# Side-chain swaps in a nanobody against an S24 family peptidase

The target is an S24 family peptidase from Intrasporangiaceae.

Target sequence, possibly a single domain: MIVPALVRVRGRSMLPTYREGDVLLVLRGLAPRPGRAHVVDLPPDAHGRPRPLAVKRVTGPDPDDPTRWWLDTDNPGEGVTSFDVGSVPRSAVRAVVLGLVRRPLG

Starting nanobody, numbered sequentially rather than by an antibody scheme: QVQLVESGGGLVQAGGSLRLSCAASGITFSYYSMAWYRQDPGKQRALVARIGSKGYIYYDDSVKGRFTISRDNAKNTVHLQMNSLKPEDTAVYYCNAFDIDTEEHYWGQGTQVTVSS

Computed backbone of the complex, before any changes:
């Protein structure tokens, strides 16, 4: 079942595409769409604590395991990506970002 | 307290090589992605190469095939082997540690690399 939702961007990792406070329209229930931003569930931190849901770019399947997906950010060197935690299972790719709905004026 | 100390910079002729080293203290090295950035006068620091705690490696397109990043977790060091150097590689190079839990960046003081034509 495809379900639309709104999410708010936190942090700087998707600059310049999305900024802190941007409200994005997302669709839940779709397969990962390489090249698009997604809402993702990253692996737990080093102490086993769950991480907040995040906005990342899915660049494609992991070449070493095509059932898993590679995550990146638009702002090089910012944010946790597959570079840090490896590829993620499909179940961790929660929603496809369709686009920006609202950007706070300041 | 996190401390990063770079070494290995200097003056070299075009086509030459340098090996940059970064010694890290005050961190559990395995929890960090390590990187080299460069800074040109009047510009922001730009990522040159990264090596993750899991061994994944990224290179900026301008250095692929010429630079090699490596890390030694036992010695808490990261290295950048810079081969086939060009005058446009001239910059201050900074070691960077990225804490993948807190998403904080830590920086060394930088080491000057100057490549003469």
């Amino acid at each position: 079942m495809i379900v639309p939702a709104l999410v708010r961007v936190r942090g700087r990792s998707m600059l310049p595409t999305y900024r802190e406070g941007d409200v994005l329209l997302v669709l839940r229930g779709l397969a990962p769409r390489p090249g698009r931003a997604h809402v993702v569930d990253l692996p737990p931190d080093a102490h086993g604590r769950p991480r907040p849901l995040a906005v990342k770019r899915v660049t494609g399947p992991d070449p070493d395991d095509p059932t898993r997906w590679w995550l990146d950010t638009d702002n090089p060197g910012e944010g946790v990506t597959s570079f840090d935690v490896g590829s993620v299972p499909r179940s961790a790719v929660r929603a496809v970002v369709l686009g920006l709905v609202r950007r706070p004026l300041g | 307290q996190v401390q990063l100390v770079e070494s290995g910079g200097g003056l070299v002729q075009a086509g030459g090589s340098l090996r940059l080293s970064c010694a890290a203290s005050g961190i559990t090295f395995s929890y960090y992605s390590m990187a080299w950035y460069r800074q040109d006068p009047g510009k922001q620091r730009a990522l040159v190469a990264r090596i993750g705690s899991k061994g994944y490696i990224y290179y900026d397109d301008s250095v692929k095939g010429r630079f090699t990043i490596s890390r030694d977790n036992a010695k808490n060091t990261v290295h950048l082997q810079m081969n086939s150097l060009k005058p446009e590689d001239t910059a201050v190079y900074y070691c960077n540690a990225f804490d993948i839990d807190t998403e904080e960046h830590y920086w060394g003081q930088g080491t000057q690399v100057t490549v003469s034509s």

Every structure and every effect on binding here is computed, not measured.

## Ser33 to Leu

Does swapping Ser33 to Leu in the binder's CDR1 gain binding?

Prediction: No, it loses a great deal. Serine only grazes the target's Phe83 and Asp84, and the mutant cannot be placed reliably, perhaps because leucine has too little room. The starting design remains the incumbent, the best so far.

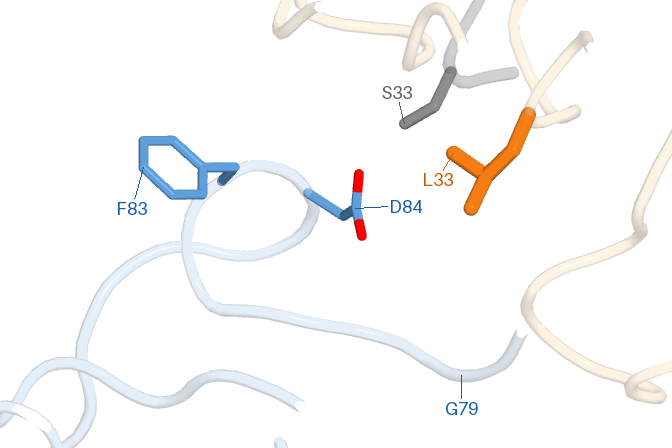
Ser33 to Leu, with the old side chain gray, the new one orange, and target residues Gly79, Phe83 and Asp84 blue. Each close-up shows one of several predicted models, with close polar atoms joined by dashes; some don't hold up in repeat predictions, and the text doesn't count them.

## Lys54 to Leu

Would Lys54 to Leu, in CDR2, make a stronger or weaker binder?

Prediction: Stronger. Both side chains rest against the target's Asp84 and Val85, so the contacts alone do not explain the gain. Possibly an uncharged residue is easier to shield from water here. Leu54 joins the incumbent.

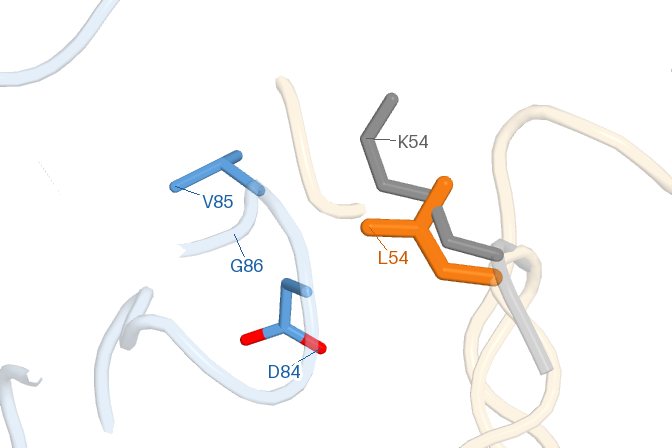
Lys54 to Leu beside target Asp84, Val85 and Gly86.

## Glu103 to Gln

Is there any binding penalty from Glu103 to Gln in CDR3?

Prediction: Yes, a penalty. Glutamine lies against the target's Val80 just as glutamate does. Their shapes are similar, which suggests that the negative charge matters, although no salt bridge accounts for it. Glu103 stays.

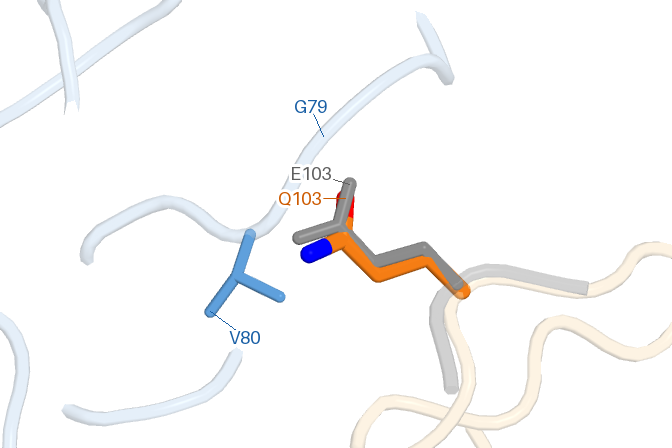
Glu103 to Gln beside target Gly79 and Val80.

## Glu103 to Trp

Up, down or flat: where does binding go after Glu103 to Trp?

Prediction: Far down. Glutamate meets the target's Val80, whereas the mutant has no dependable bound arrangement. Tryptophan might seem a good partner for valine, but its bulk may compound the loss of charge. The incumbent stands.

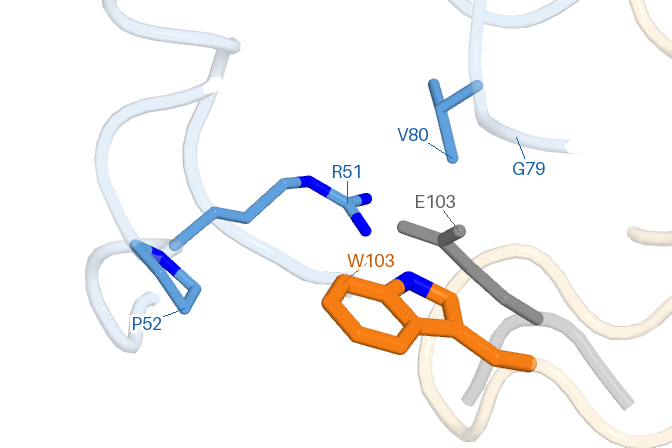
Glu103 to Trp among target Arg51, Pro52, Gly79 and Val80.

## Arg50 to Tyr

Should Arg50 to Tyr, in CDR2, count as a gain-of-binding mutant?

Prediction: Yes, it gains binding. Arginine touches the target's Phe83 and forms a salt bridge with Asp84. Tyrosine lies against both and hydrogen-bonds to Asp84, so a ring tipped with a hydroxyl appears to suit this aromatic and acidic pair. Nearby, binder Tyr56 picks up target Gly86, while binder Leu54 lets go of Asp84. Tyr50 is carried forward.

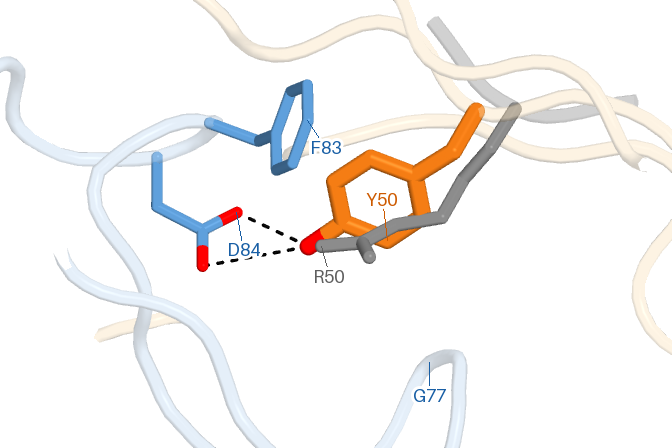
Arg50 to Tyr with target Gly77, Phe83 and Asp84.

## Gly52 to Val

Is the binder stronger or weaker with Gly52 to Val in CDR2?

Prediction: Much weaker. Glycine just brushes the target's Phe83, and with valine the binding mode becomes uncertain. A branched side chain may crowd the site or strain a backbone shape that glycine allows. Gly52 stays.

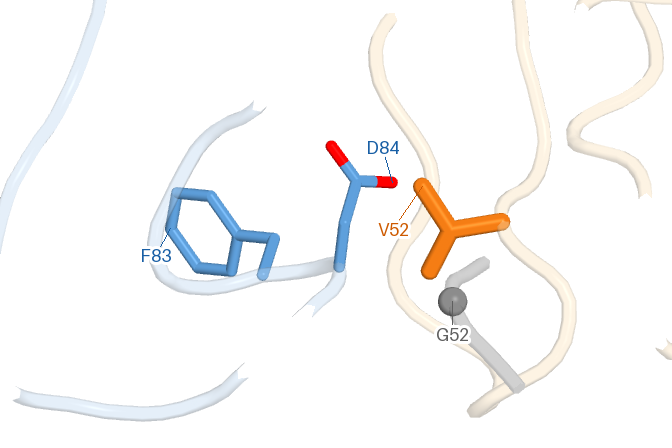
Gly52 to Val near target Phe83 and Asp84.

## Ile100 to Trp

Does Ile100 to Trp, in CDR3, carry a binding penalty?

Prediction: Yes, a heavy one. Isoleucine sits against the target's Asp84 while its backbone hydrogen-bonds to target Arg51. The mutant finds no convincing fit, possibly because the large indole displaces that backbone. The swap is dropped.

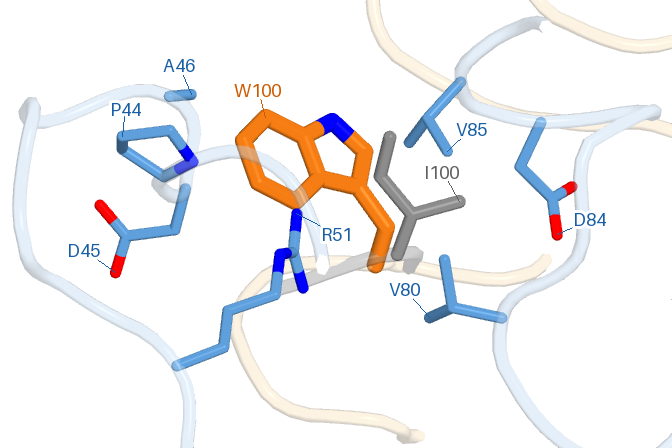
Ile100 to Trp, overlaid on the earlier design's pose, near target Arg51, Val80 and Asp84.

## Ile100 to Phe

Does binding rise, fall or hold after Ile100 to Phe?

Prediction: It falls sharply. Isoleucine's contacts with target Arg51 and Asp84 again give way to an uncertain placement. Taken together, the two aromatic swaps suggest a space too tight for rings. Ile100 stays.

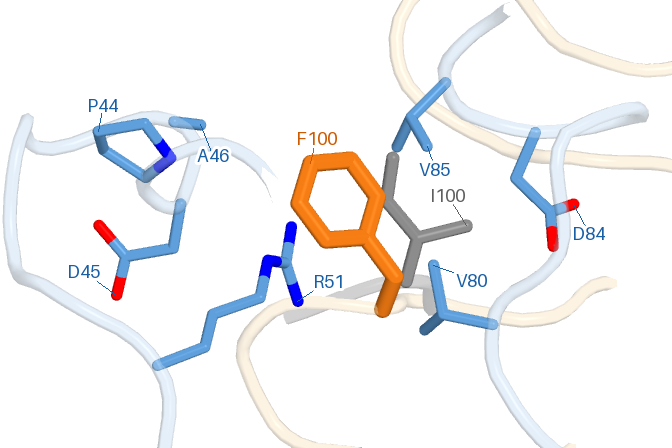
Ile100 to Phe, overlaid on the earlier design's pose, near target Arg51, Val80 and Asp84.

## His105 to Gln

Is His105 to Gln, in CDR3, a gain for binding?

Prediction: No, a large loss. Histidine hydrogen-bonds to the target's Glu78 and to the backbone of its Gly77, and the mutant has no trustworthy placement. Glutamine also makes hydrogen bonds, but may lack the geometry that the rigid ring supplies. His105 stays.

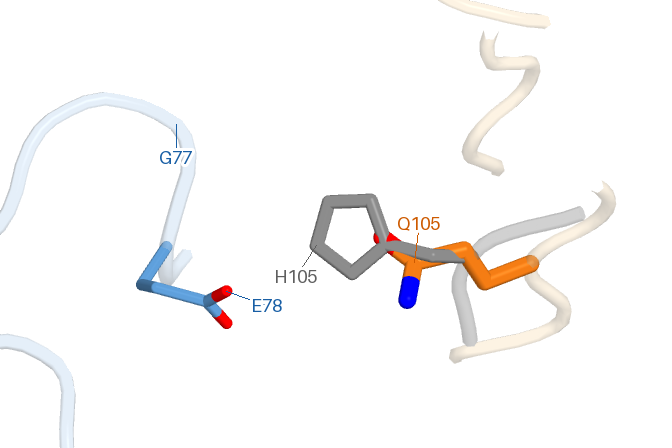
His105 to Gln, superimposed on the earlier design's pose, with target Gly77 and Glu78.

## Tyr56 to Gly

Would you call the binder stronger or weaker after Tyr56 to Gly in CDR2?

Prediction: Far weaker. Tyrosine spans the target's Trp70, Phe83 and Gly86, whereas glycine scarcely reaches Phe83. Stripping the ring from this aromatic patch probably explains the loss. The incumbent keeps Tyr56.

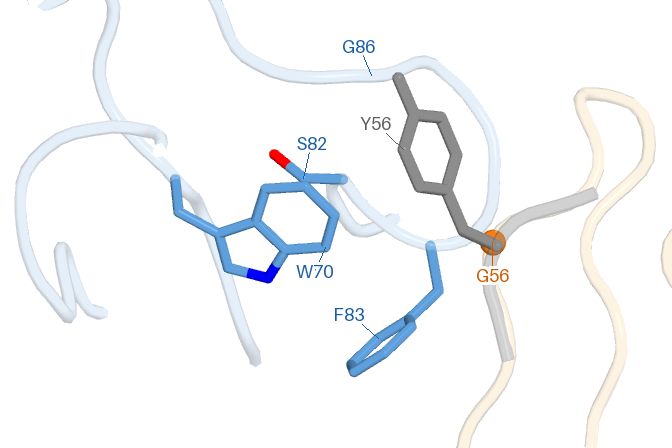
Tyr56 to Gly with target Trp70, Ser82, Phe83 and Gly86.

## Leu54 to Gln

Any binding penalty from Leu54 to Gln?

Prediction: None, and no bonus either. Leucine leans on the target's Val85, while glutamine only skims Asp84 and Val85. Since a polar residue does about as well, the earlier gain here may owe more to removing lysine than to hydrophobic packing. Leu54 stays.

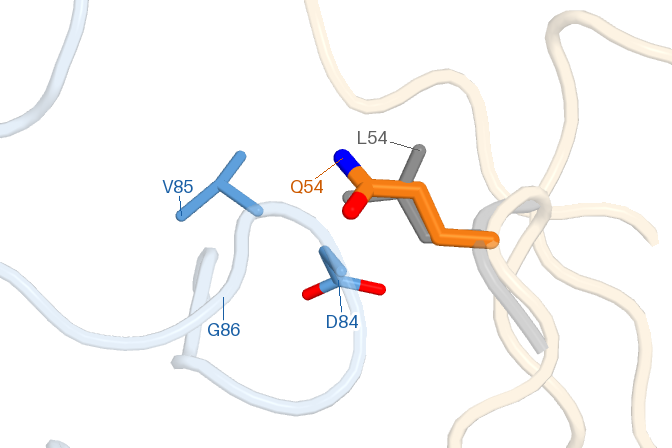
Leu54 to Gln beside target Asp84, Val85 and Gly86.

## Asp101 to Lys

Up, down or flat: what follows Asp101 to Lys in CDR3?

Prediction: Binding goes steeply down. Aspartate sits close to the like charge of target Asp45, but it forms a salt bridge with target Arg51 and hydrogen-bonds to the backbone of target Ala46. The mutant's position is unresolved. Repulsion from Arg51 plausibly outweighs any attraction to Asp45. The incumbent stands.

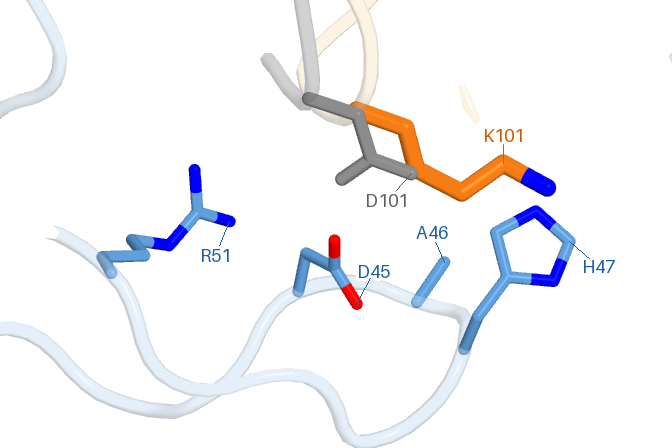
Asp101 to Lys, overlaid on the earlier design's pose, with target Asp45, Ala46, His47 and Arg51.

## Asp101 to Pro

Does the binder gain from Asp101 to Pro?

Prediction: No, it loses binding heavily. No reliable complex emerges. Proline would remove the like-charge pairing with target Asp45, but it cannot supply aspartate's bonds to Arg51 and Ala46, and it may bend the loop. Asp101 stays.

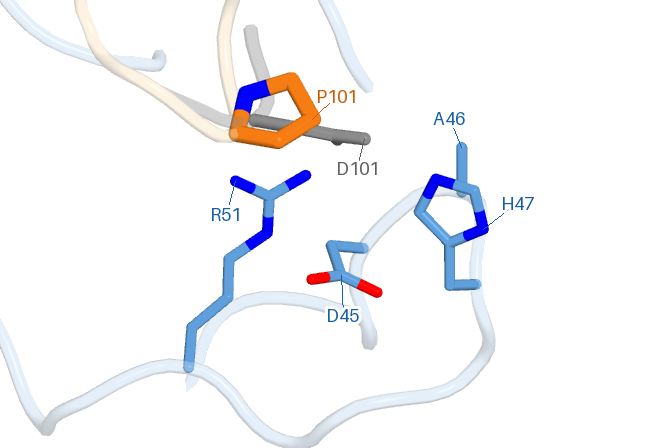
Asp101 to Pro, overlaid on the earlier design's pose, with target Asp45, Ala46, His47 and Arg51.

## Phe98 to Gln

Stronger or weaker: how does the binder fare with Phe98 to Gln in CDR3?

Prediction: Much weaker. Phenylalanine covers the target's Gly79 and Val80, and the mutant cannot be positioned with any assurance. A flexible amide is probably a poor substitute for a flat, nonpolar face. Phe98 stays.

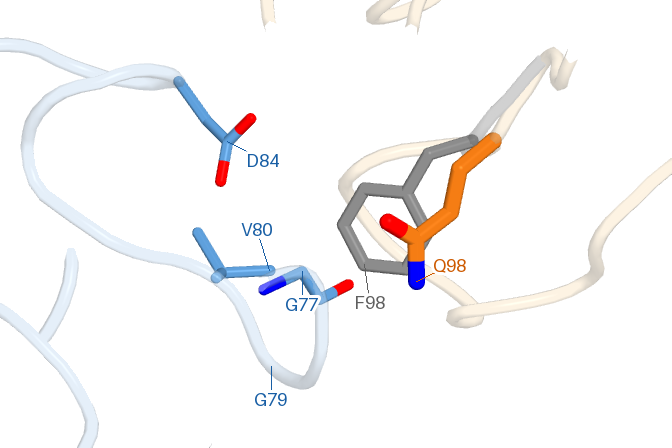
Phe98 to Gln, superimposed on the earlier design's pose, with target Gly77, Gly79, Val80 and Asp84.

## Tyr58 to Arg

Does Tyr58 to Arg, in CDR2, cost any binding?

Prediction: No, it brings a bonus. Tyrosine contacts the target's Phe83. Arginine preserves that contact, lies along target Pro76 and forms a salt bridge with target Asp72. The likely advantage is a long chain that packs while delivering a complementary charge. Arg58 joins Tyr50 and Leu54 in the incumbent.

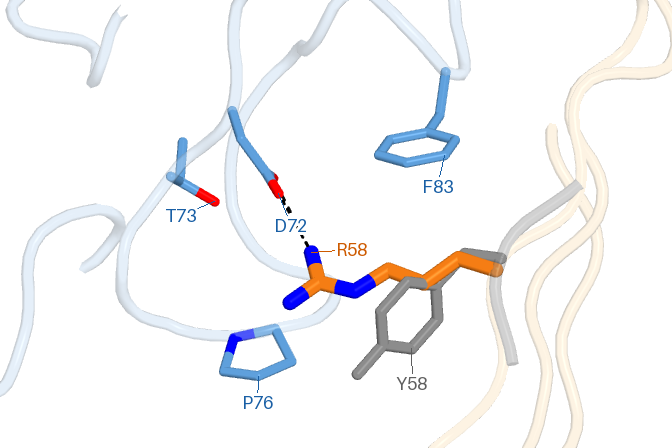
Tyr58 to Arg with target Asp72, Thr73, Pro76 and Phe83.

## Tyr50 to Asp

Is binding up, down or flat after Tyr50 to Asp?

Prediction: Far down. Aspartate still touches the target's Phe83 but loses tyrosine's packing and hydrogen bond with Asp84, whose charge may also repel it. Binder Leu54 regains Asp84, and binder Tyr56 loses target Gly86. Tyr50 stays.

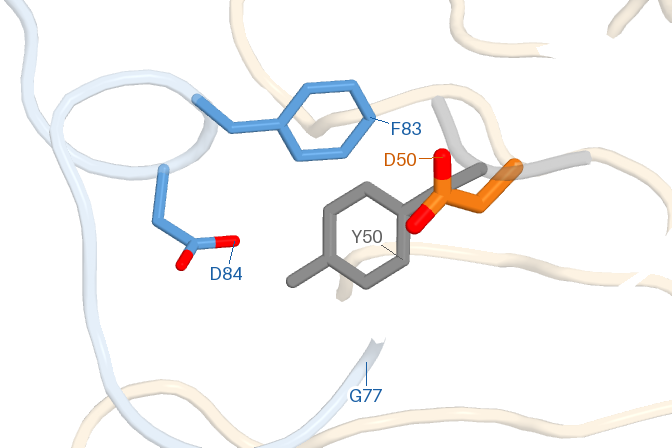
Tyr50 to Asp with target Gly77, Phe83 and Asp84.

## Phe98 to Tyr

Should Phe98 to Tyr be considered a gain-of-binding swap?

Prediction: No, binding is about the same. Tyrosine stays against the target's Gly79 and adds a hydrogen bond to its backbone, but gives up Val80. These changes may cancel, and the contrast with glutamine suggests that the ring matters most. The incumbent keeps Phe98.

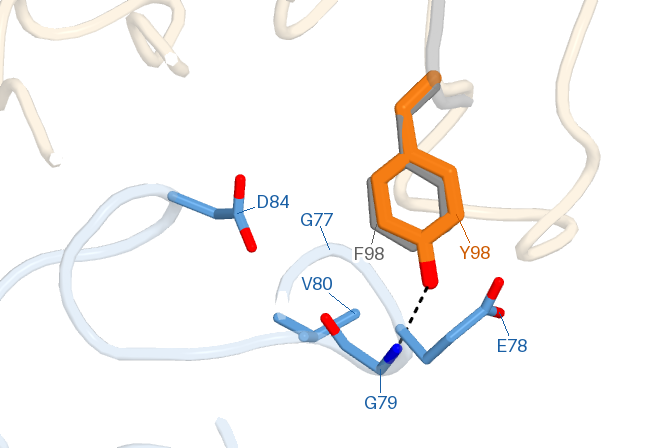
Phe98 to Tyr with target Gly77, Glu78, Gly79, Val80 and Asp84.

## Arg50 to Tyr, Lys54 to Leu and Tyr58 to Arg together

The best design overall carries these three CDR2 swaps. It is predicted to bind far better than the starting nanobody, and its interface is modelled with confidence.

Final sequence: QVQLVESGGGLVQAGGSLRLSCAASGITFSYYSMAWYRQDPGKQRALVAYIGSLGYIRYDDSVKGRFTISRDNAKNTVHLQMNSLKPEDTAVYYCNAFDIDTEEHYWGQGTQVTVSS

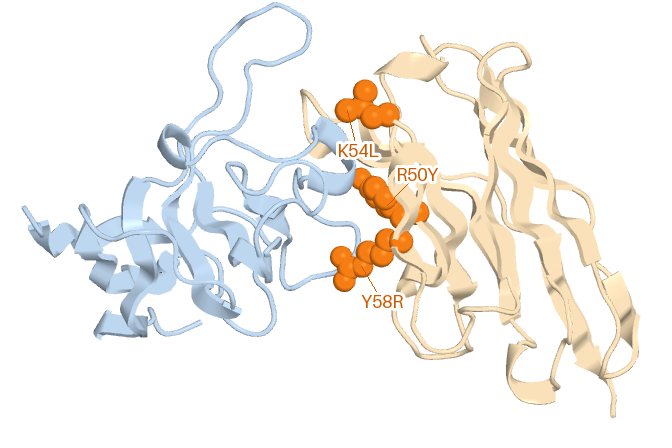
The final complex, with the target pale blue, the binder pale orange and the side chains that differ from the start as orange spheres.

## What does this target want from a binder?

In CDR2, the predictions favor side chains that surround the target's Phe83. Tyrosine at binder position 50 also hydrogen-bonds to target Asp84, tyrosine at 56 extends to target Trp70, and arginine at 58 pairs with target Asp72. Binder position 54 accepts either leucine or glutamine, both uncharged.

In CDR3, they favor an aromatic ring at 98 over target Gly79, a compact isoleucine at 100, and aspartate at 101 facing target Arg51. Glutamate is preferred at 103, and histidine at 105 for its hydrogen bonds to target Gly77 and Glu78.

The predictions argue against added bulk at binder positions 33, 52, 100 and 103, against an acid at 50, and against giving up the rings at 56, 98 and 105 or the acids at 101 and 103. Even a residue that hardly contacts the target may have no room to grow.